Mutating a nanobody against an OmpA-like domain

The target is an OmpA-like domain-containing protein from Pseudomonadota.

Target sequence: MTPTGRTRIDNTLAELKSSGIRLRSISIVGHTDPIGSLEFNQRLSVARANSVRDYLVAQGVPANIIQTEGRGPSELKVTEADCRAQGKAKNRTALIACYEPNRRVDIRAAGEQGG

Starting nanobody, numbered sequentially rather than by an antibody scheme: QVQLQESGGGLVQAGGSLRLSCAASGNIFKNNIVGWYRQAPGKERELVASIDSRDGTAYADSVKGRFTISRDNAKNTVYLQMNSLKPEDTAVYYCAAGVYFASGGVVIYMTTPLYWGQGTQVTVSS

Structure prediction before any mutation:
């Protein structure tokens, strides 16, 4: 997890505390780009989601409200076709850079006031 | 941090239209998802419509086809266009904002509002 991602998670948790929101559920879904085998990407996406879960638990979020899942490269934000259309698929290094938005963790949270 | 101010409420006859505005004290669309909620007397506050930074919208079934949520990034303002109003639409309407953030390999989406406006009354007479 990048320093930027860690910082934003920390800031969001602080905003929730100051607003009096009690978290009730968190869904964490890991994603990959399409480079490499499906099996490797599946394992990587699960590991990404679990790393975020572990960080949240370390920050005091109860583990029993957190669900994690990996979806590998099945839900791309940027496809190879998108990269080629932008002239960003000339070599492997360019394509890896173009795929960056796919390498992510989606965190969906719900809570309630009254915390 | 974020301050929200509603305007545009009032009294209208059934079948009429109103446009509500929600002005924000900063760039509401960088880190937030914005929704309109309403609360009729004696009832729970309910989500009416929401809009995120990618123009993804959602509507309550009771208002689909009649209400339209939109935004103006330059003015940091979200609108609710309310058409074909019914007496059942009578309520205090609140603008509210939750978290939406996408950067650094993390996407955070929190629909529970952190920030609320003061509300604006909409009254629909028969």
């Amino acid at each position: 997890m990048t320093p930027t991602g860690r910082t934003r998670i920390d800031n969001t948790l602080a905003e929730l505390k100051s607003s009096g929101i009690r978290l009730r559920s968190i869904s964490i879904v890991g994603h990959t780009d399409p480079i490499g085998s499906l099996e490797f990407n599946q394992r990587l996406s699960v590991a990404r989601a679990n790393s975020v879960r572990d960080y949240l638990v370390a920050q005091g979020v109860p583990a029993n409200i957190i669900q994690t899942e990996g979806r590998g490269p099945s839900e791309l934000k940027v496809t190879e076709a998108d990269c080629r259309a932008q002239g960003k698929a000339k070599n492997r290094t360019a394509l890896i850079a173009c795929y960056e938005p796919n390498r992510r963790v989606d965190i969906r949270a719900a809570g309630e006031q009254g915390g | 941090q974020v301050q929200l101010q509603e305007s545009g409420g009032g009294l209208v006859q059934a079948g009429g239209s109103l446009r509500l505005s929600c002005a924000a004290s900063g760039n509401i669309f960088k880190n937030n998802i914005v929704g309109w909620y309403r609360q009729a007397p004696g009832k729970e506050r309910e989500l009416v419509a929401s809009i995120d930074s990618r123009d993804g919208t959602a509507y309550a079934d009771s208002v689909k086809g009649r209400f339209t949520i939109s935004r103006d990034n330059a003015k940091n303002t979200v609108y609710l266009q309310m058409n074909s109003l019914k007496p059942e639409d009578t309520a205090v309407y609140y603008c509210a904002a939750g978290v939406y953030f996408a950067s650094g390999g993390v996407v955070i989406y929190m629909t529970t509002p952190l920030y609320w406006g003061q509300g604006t009354q909409v009254t629909v007479s028969s």

Every structure here is predicted, and every binding outcome is inferred from those structures, not measured.

Step 1 makes F101V, V106I and V107T in the binder's CDR3 loop. F101 touches target R8, V106 touches target M1 and G5, and V107 lies against target D106 while pairing backbones with target V105 and I107. Is the variant predicted to be affinity-enhancing, affinity-reducing or neutral?

Result: Affinity-reducing, so the starting nanobody remains the working design. I106 adds target I9, T107 hydrogen-bonds to target D106, and V101 still meets target R8. Binder V99 loses target T12, however, which may outweigh those gains.

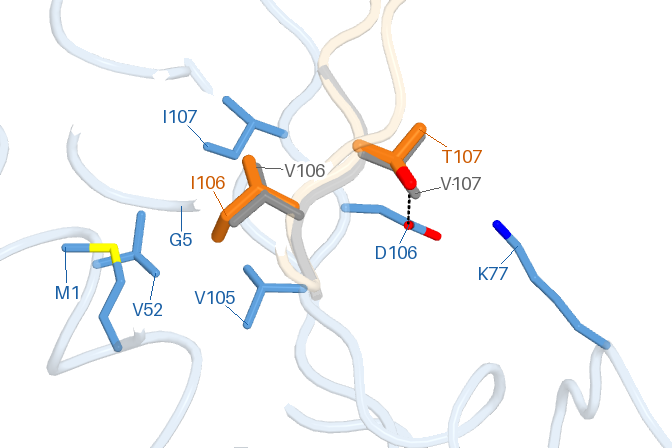
V107T and V106I near target M1, G5 and D106, with old side chains gray, new ones orange and target residues blue. These views use one predicted model apiece and draw its polar contacts as dashes; the description keeps to bonds found in a majority of the models.

Step 2 combines V106I and V107T with V99I, at a CDR3 valine resting on target T12. Does this leave predicted affinity intact?

Result: It actually increases, and all three mutations enter the working design. I99 reaches both T12 and L16 on the target helix, and T107 hydrogen-bonds to target D106, while I106 only grazes the target. Added hydrophobic contact and a hydroxyl facing an acid plausibly help, though neither is tested alone.

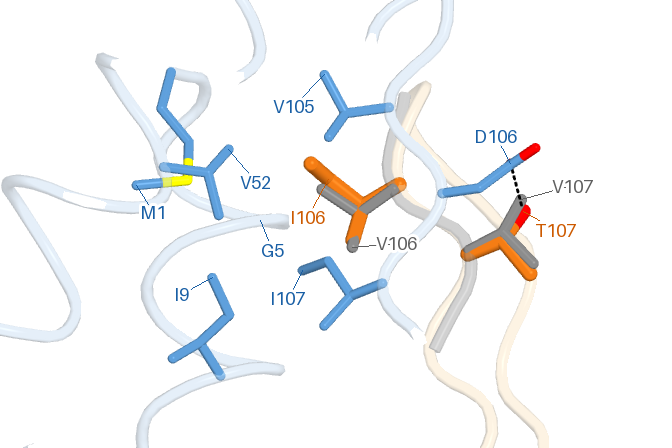
V107T and V106I near target M1, G5, I9 and D106.

Step 3 makes S103D and M110V in CDR3. S103 has no steady partner, while M110 touches target L16, L23, A109 and A110. With these swapped in, is the binder expected to hold on any differently?

Result: Yes, it is predicted to hold on better, and both are carried forward. V110 keeps only target L16, and D103 finds no lasting contact. Elsewhere, binder I99 gains target E15, and binder I106 settles against target I9 and I107. Perhaps the smaller valine lets the loop seat better.

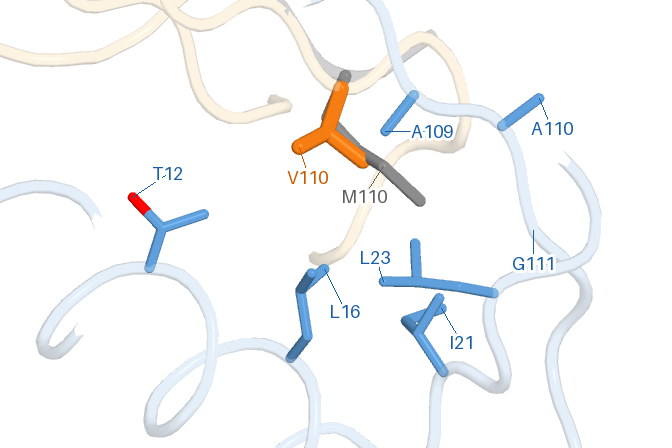
M110V among target L16, L23, A109 and A110.

Step 4 makes D55G in CDR2, with F101V and T111S in CDR3. D55 has no steady contact, F101 touches target R8, and T111 leans on target R108 and hydrogen-bonds to target A109. Do these compromise predicted binding?

Result: No, it is about the same, and the working design stands. S111 keeps the hydrogen bonds but loses target R108, V101 still touches target R8, and G55 has no partner. A new salt bridge from binder D103 to target R8 may offset lost packing.

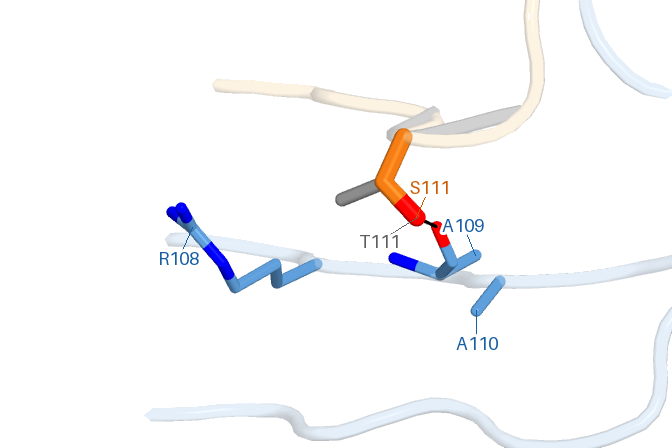
T111S beside target R108, A109 and A110.

Step 5 pairs T111S with G104E, at a CDR3 glycine that just brushes target T2. Does that make the modelled binding better?

Result: No, it stays about the same, and neither is kept. E104 touches and hydrogen-bonds to target T4, while S111 again gives up target R108. The effects may cancel, or both may be small.

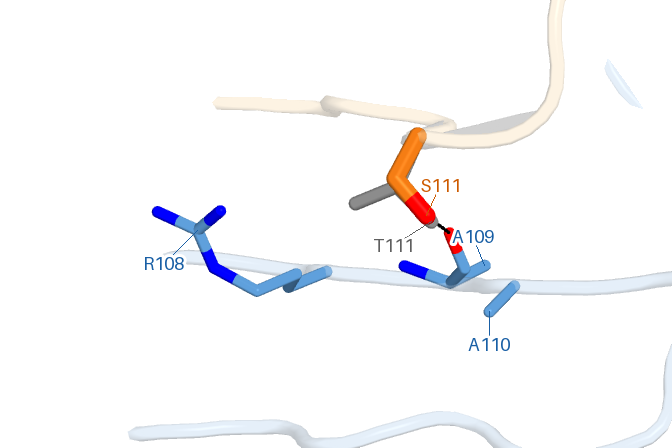
T111S with target R108, A109 and A110.

Step 6 tries D55G and G104E with N32H, at a CDR1 asparagine lacking any steady target contact. Would you class the predicted effect as enhancing, reducing or neutral?

Result: Affinity-enhancing in the prediction, and all three join the working design. H32 hydrogen-bonds to target E15, E104 bonds to target T4, and G55 remains unengaged. Histidine can donate a hydrogen bond to a carboxylate and seems the likeliest contributor, since the other two appeared in neutral variants, but it is not isolated.

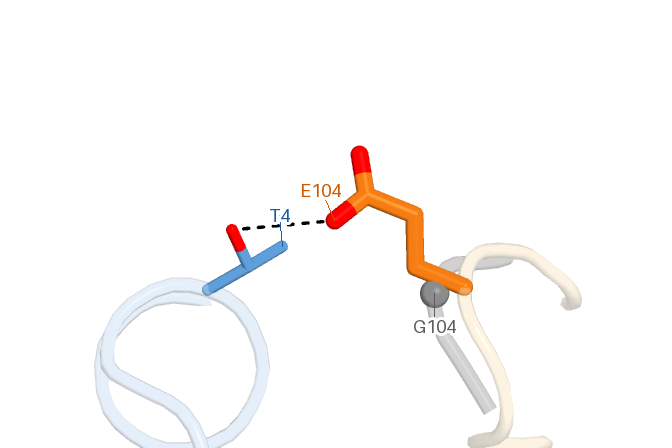
G104E beside target T4.

Step 7 makes G105Y and T107F in CDR3. G105 pairs backbones with target V105, and T107 hydrogen-bonds to target D106. Does computed affinity survive two aromatic rings?

Result: Yes, it is about level, and the working design is unchanged. Backbone pairing persists, and Y105 hydrogen-bonds to target E100. F107 loses the side-chain bond but lies across target D106 and R108, while binder Y109 and T111 lose that arginine. New contacts seem to replace old ones evenly.

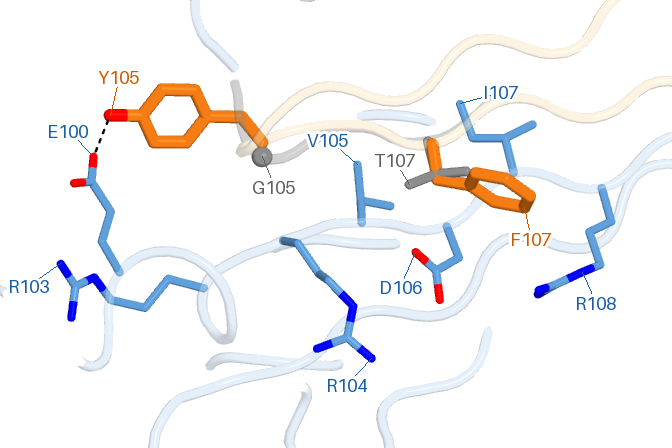
T107F and G105Y near target E100, V105, D106 and R108.

Step 8 makes G98S, at a CDR3 position without a steady partner, plus F101V and T111S, where the old residues touch target R8 and R108 respectively. Does the modelled binder hold on any differently?

Result: Not really, so none is adopted. S98 finds no partner, V101 keeps target R8, and S111 loses target R108. Binder D103 forms a salt bridge with target R8, as in step 4. The ring at 101 looks dispensable in this setting.

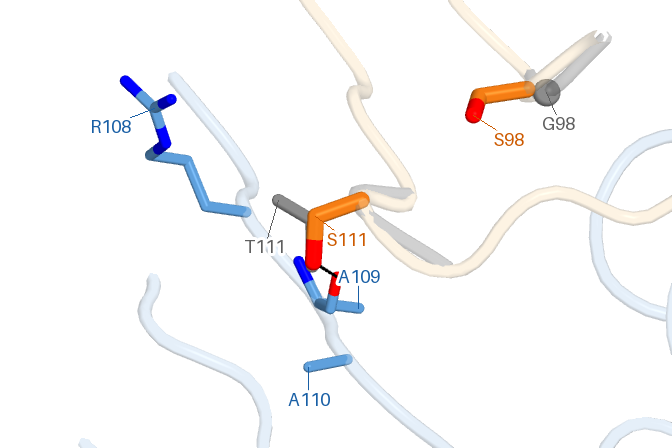
T111S and G98S, with target R108, A109 and A110.

Step 9 shortens two side chains with I99V and E104D. I99 touches target T12, E15 and L16, and E104 hydrogen-bonds to target T4. Is predicted binding compromised?

Result: No, it is intact, and the working design stays. V99 reaches only target T12, and D104 touches target T4 without the bond. Those lost contacts appear inessential here, which cautions against crediting step 2 to isoleucine 99 alone.

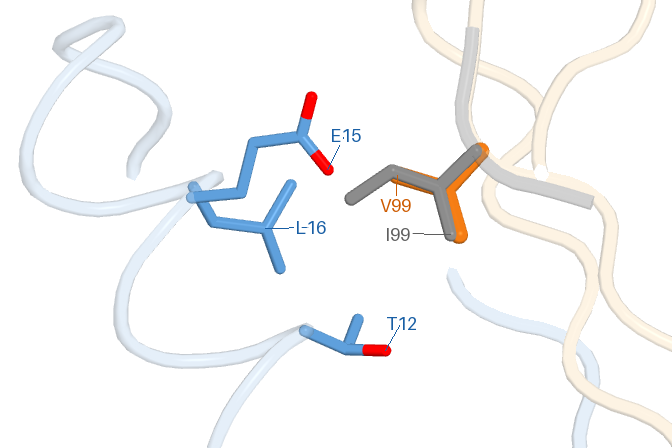
I99V facing target T12, E15 and L16.

Step 10 makes F101L, G105D and Y115D in CDR3. F101 meets target R8, G105 pairs with target V105, and Y115 touches and hydrogen-bonds to target E15. Is the binder predicted to bind better?

Result: No, it is predicted to bind worse, and the mutations are dropped. L101 keeps target R8 and D105 adds a bond to target T2, but D115 has no steady contact, and binder L114 loses target L16. Replacing a hydrogen-bond donor with an acid near target E15 is a plausible cause.

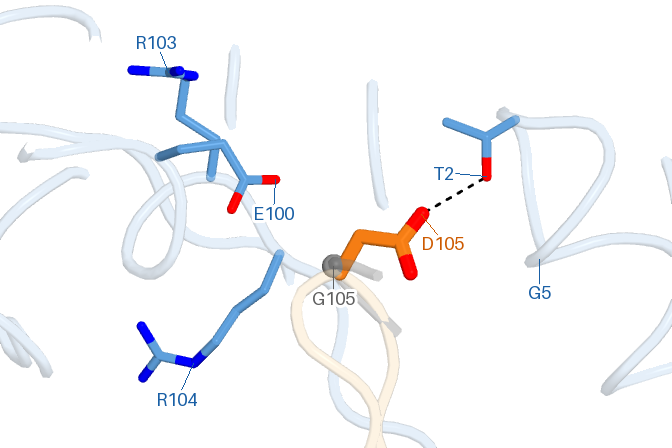
G105D near target T2, G5 and E100.

Step 11 makes H32F and T107S. H32 hydrogen-bonds to target E15, while T107 both bonds to and rests against target D106. Is the expected effect on affinity enhancing, reducing or neutral?

Result: Reducing, so neither is kept. F32 has no side-chain donor and only skims target E15. S107 keeps its hydrogen bonds but, lacking threonine's methyl group, no longer packs against target D106. Either loss could be responsible.

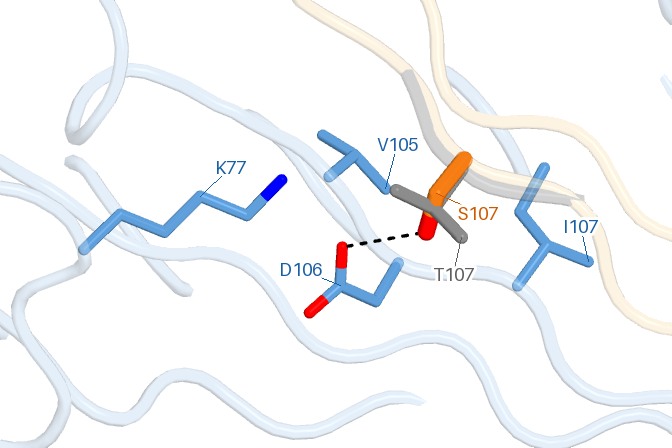
T107S near target K77, V105, D106 and I107.

Step 12 makes F101I and T111L. F101 contacts target R8, and T111 contacts target R108 and A109. Do these leave predicted affinity intact?

Result: Yes, it is much the same, and the working design holds. I101 still meets target R8. L111 loses target R108 and the hydroxyl's bond, but touches target A110 and keeps its backbone pairing with target A109. The backbone probably matters more than the side chain here.

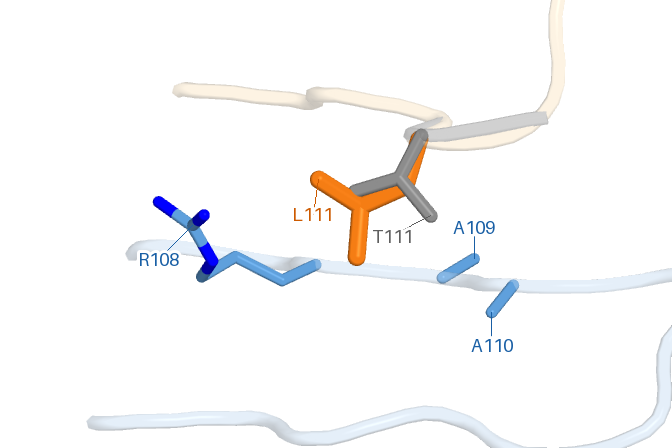
T111L beside target R108, A109 and A110.

Step 13 makes I108R, Y109W and T112V in CDR3. Binder I108 nestles against target R8, I9 and I107. Y109 pairs backbones with target I107 and A109 and lies on target R108, while T112 hydrogen-bonds to target G111. Does the predicted hold change?

Result: Yes, it becomes far weaker, and the variant is discarded. The pose shifts, putting the new arginine near target K77 and R108 and moving W109 onto target I9, T12 and L56. Binder G105 loses its backbone pairing. A charge in a hydrophobic site, a bulkier ring, or both may push the strand out of register.

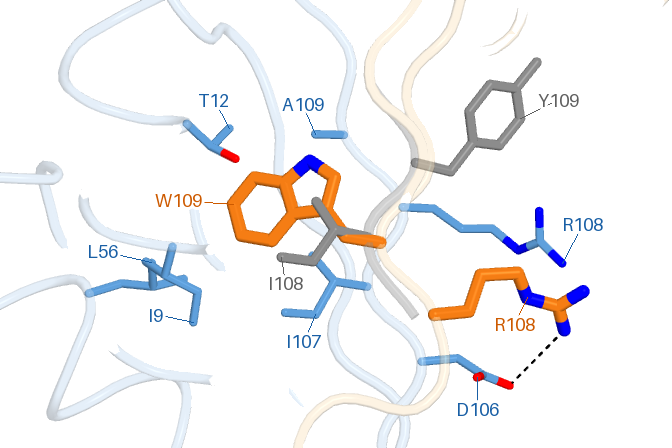
Y109W and I108R near target I9, T12, L56, D106 and R108.

Step 14 makes I99G, I106E and Y109W. I99 covers target T12, E15 and L16, I106 touches target I9 and I107, and Y109 lies on target R108. Do these compromise computed binding?

Result: Yes, severely, and none is retained. The prediction cannot place the binder reliably, so there are no new contacts to interpret. Removing two hydrophobic side chains and putting a charge in place of one may be the cause, though the tryptophan could contribute.

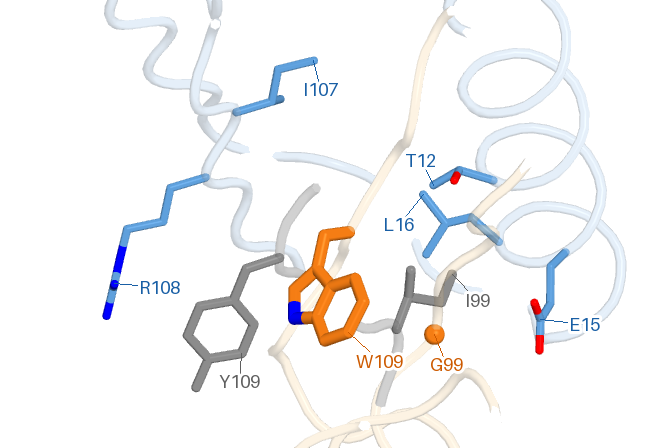
Y109W and I99G laid onto the earlier design's pose, with target T12, E15, L16, I107 and R108.

Step 15 joins Y109W to F101D and I108D. Binder F101 and I108 both touch target R8, and the isoleucine also meets target I9 and I107. Do acids near that arginine improve predicted binding?

Result: No, it is far worse, and the working design remains. D101 does form a salt bridge with target R8, but the pose shifts. D108 ends up by target K77 and the like-charged D106, W109 moves onto target T12 and I107, and binder I99 loses the helix. Position 108 seems to reject either charge, although Y109W accompanies both attempts and may share the blame.

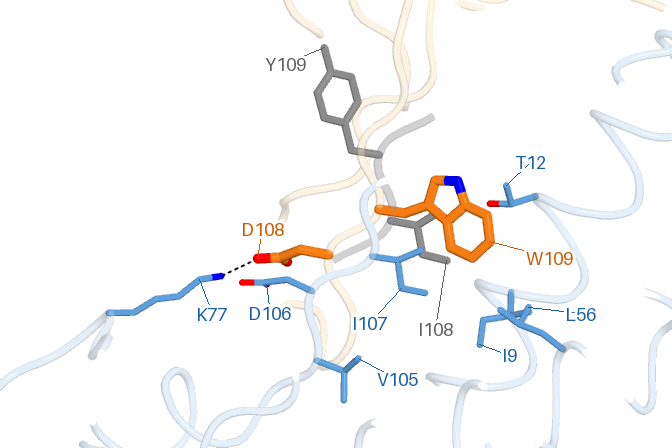
I108D and Y109W near target T12, K77, D106 and I107.

Step 16 makes I99D and T107R. I99 rests on target T12, E15 and L16, and T107 hydrogen-bonds to target D106. Is this variant predicted to enhance affinity, reduce it or leave it alone?

Result: It greatly reduces predicted affinity and is set aside. D99 gives up the helix packing and sits near the like-charged target E15. R107 forms a salt bridge with target D106 but approaches target R108. Lost packing and repulsion probably outweigh the bridge.

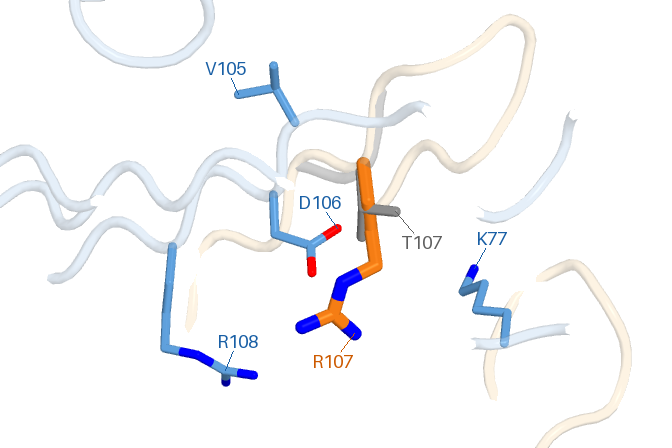
T107R near target K77, V105, D106 and R108.

The best design overall is the working design from step 6, predicted to bind far better than the start. It carries N32H, D55G, V99I, S103D, G104E, V106I, V107T and M110V.

Final sequence: QVQLQESGGGLVQAGGSLRLSCAASGNIFKNHIVGWYRQAPGKERELVASIDSRGGTAYADSVKGRFTISRDNAKNTVYLQMNSLKPEDTAVYYCAAGIYFADEGITIYVTTPLYWGQGTQVTVSS

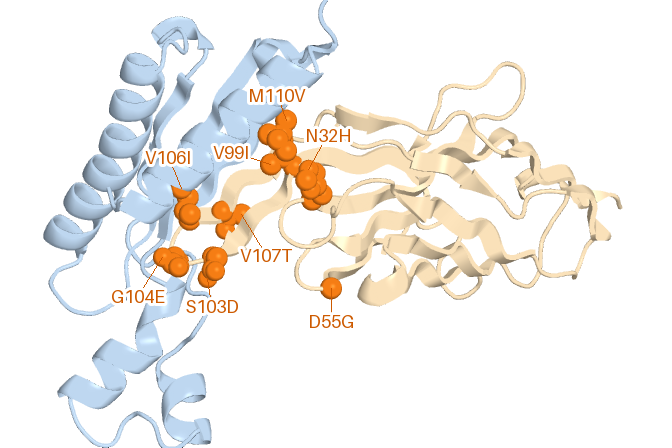
The whole final complex, with the target pale blue, the binder pale orange and side chains that differ from the start as orange spheres.

So what does this target want? The predictions favor a CDR3 that runs alongside its strand, with binder positions 105, 107, 109 and 111 pairing backbones with target V105, I107 and A109. They favor aliphatic side chains toward the neighboring helix: isoleucine or valine at binder 99, isoleucine at 106 and 108, valine at 110 and the unvaried leucine at 114. They also favor hydrogen-bond donors facing the target's acids, with binder H32 and Y115 at target E15 and binder T107 at target D106, although phenylalanine at 107 is tolerated alongside G105Y.

Binder positions 101, 104 and 111 accept some variety. The predictions argue against charges at 99, 106 and 108, an acid at 115 and tryptophan at 109, though each is seen only with other mutations. In these models, a new salt bridge does not make up for disrupted helix packing or a shifted strand.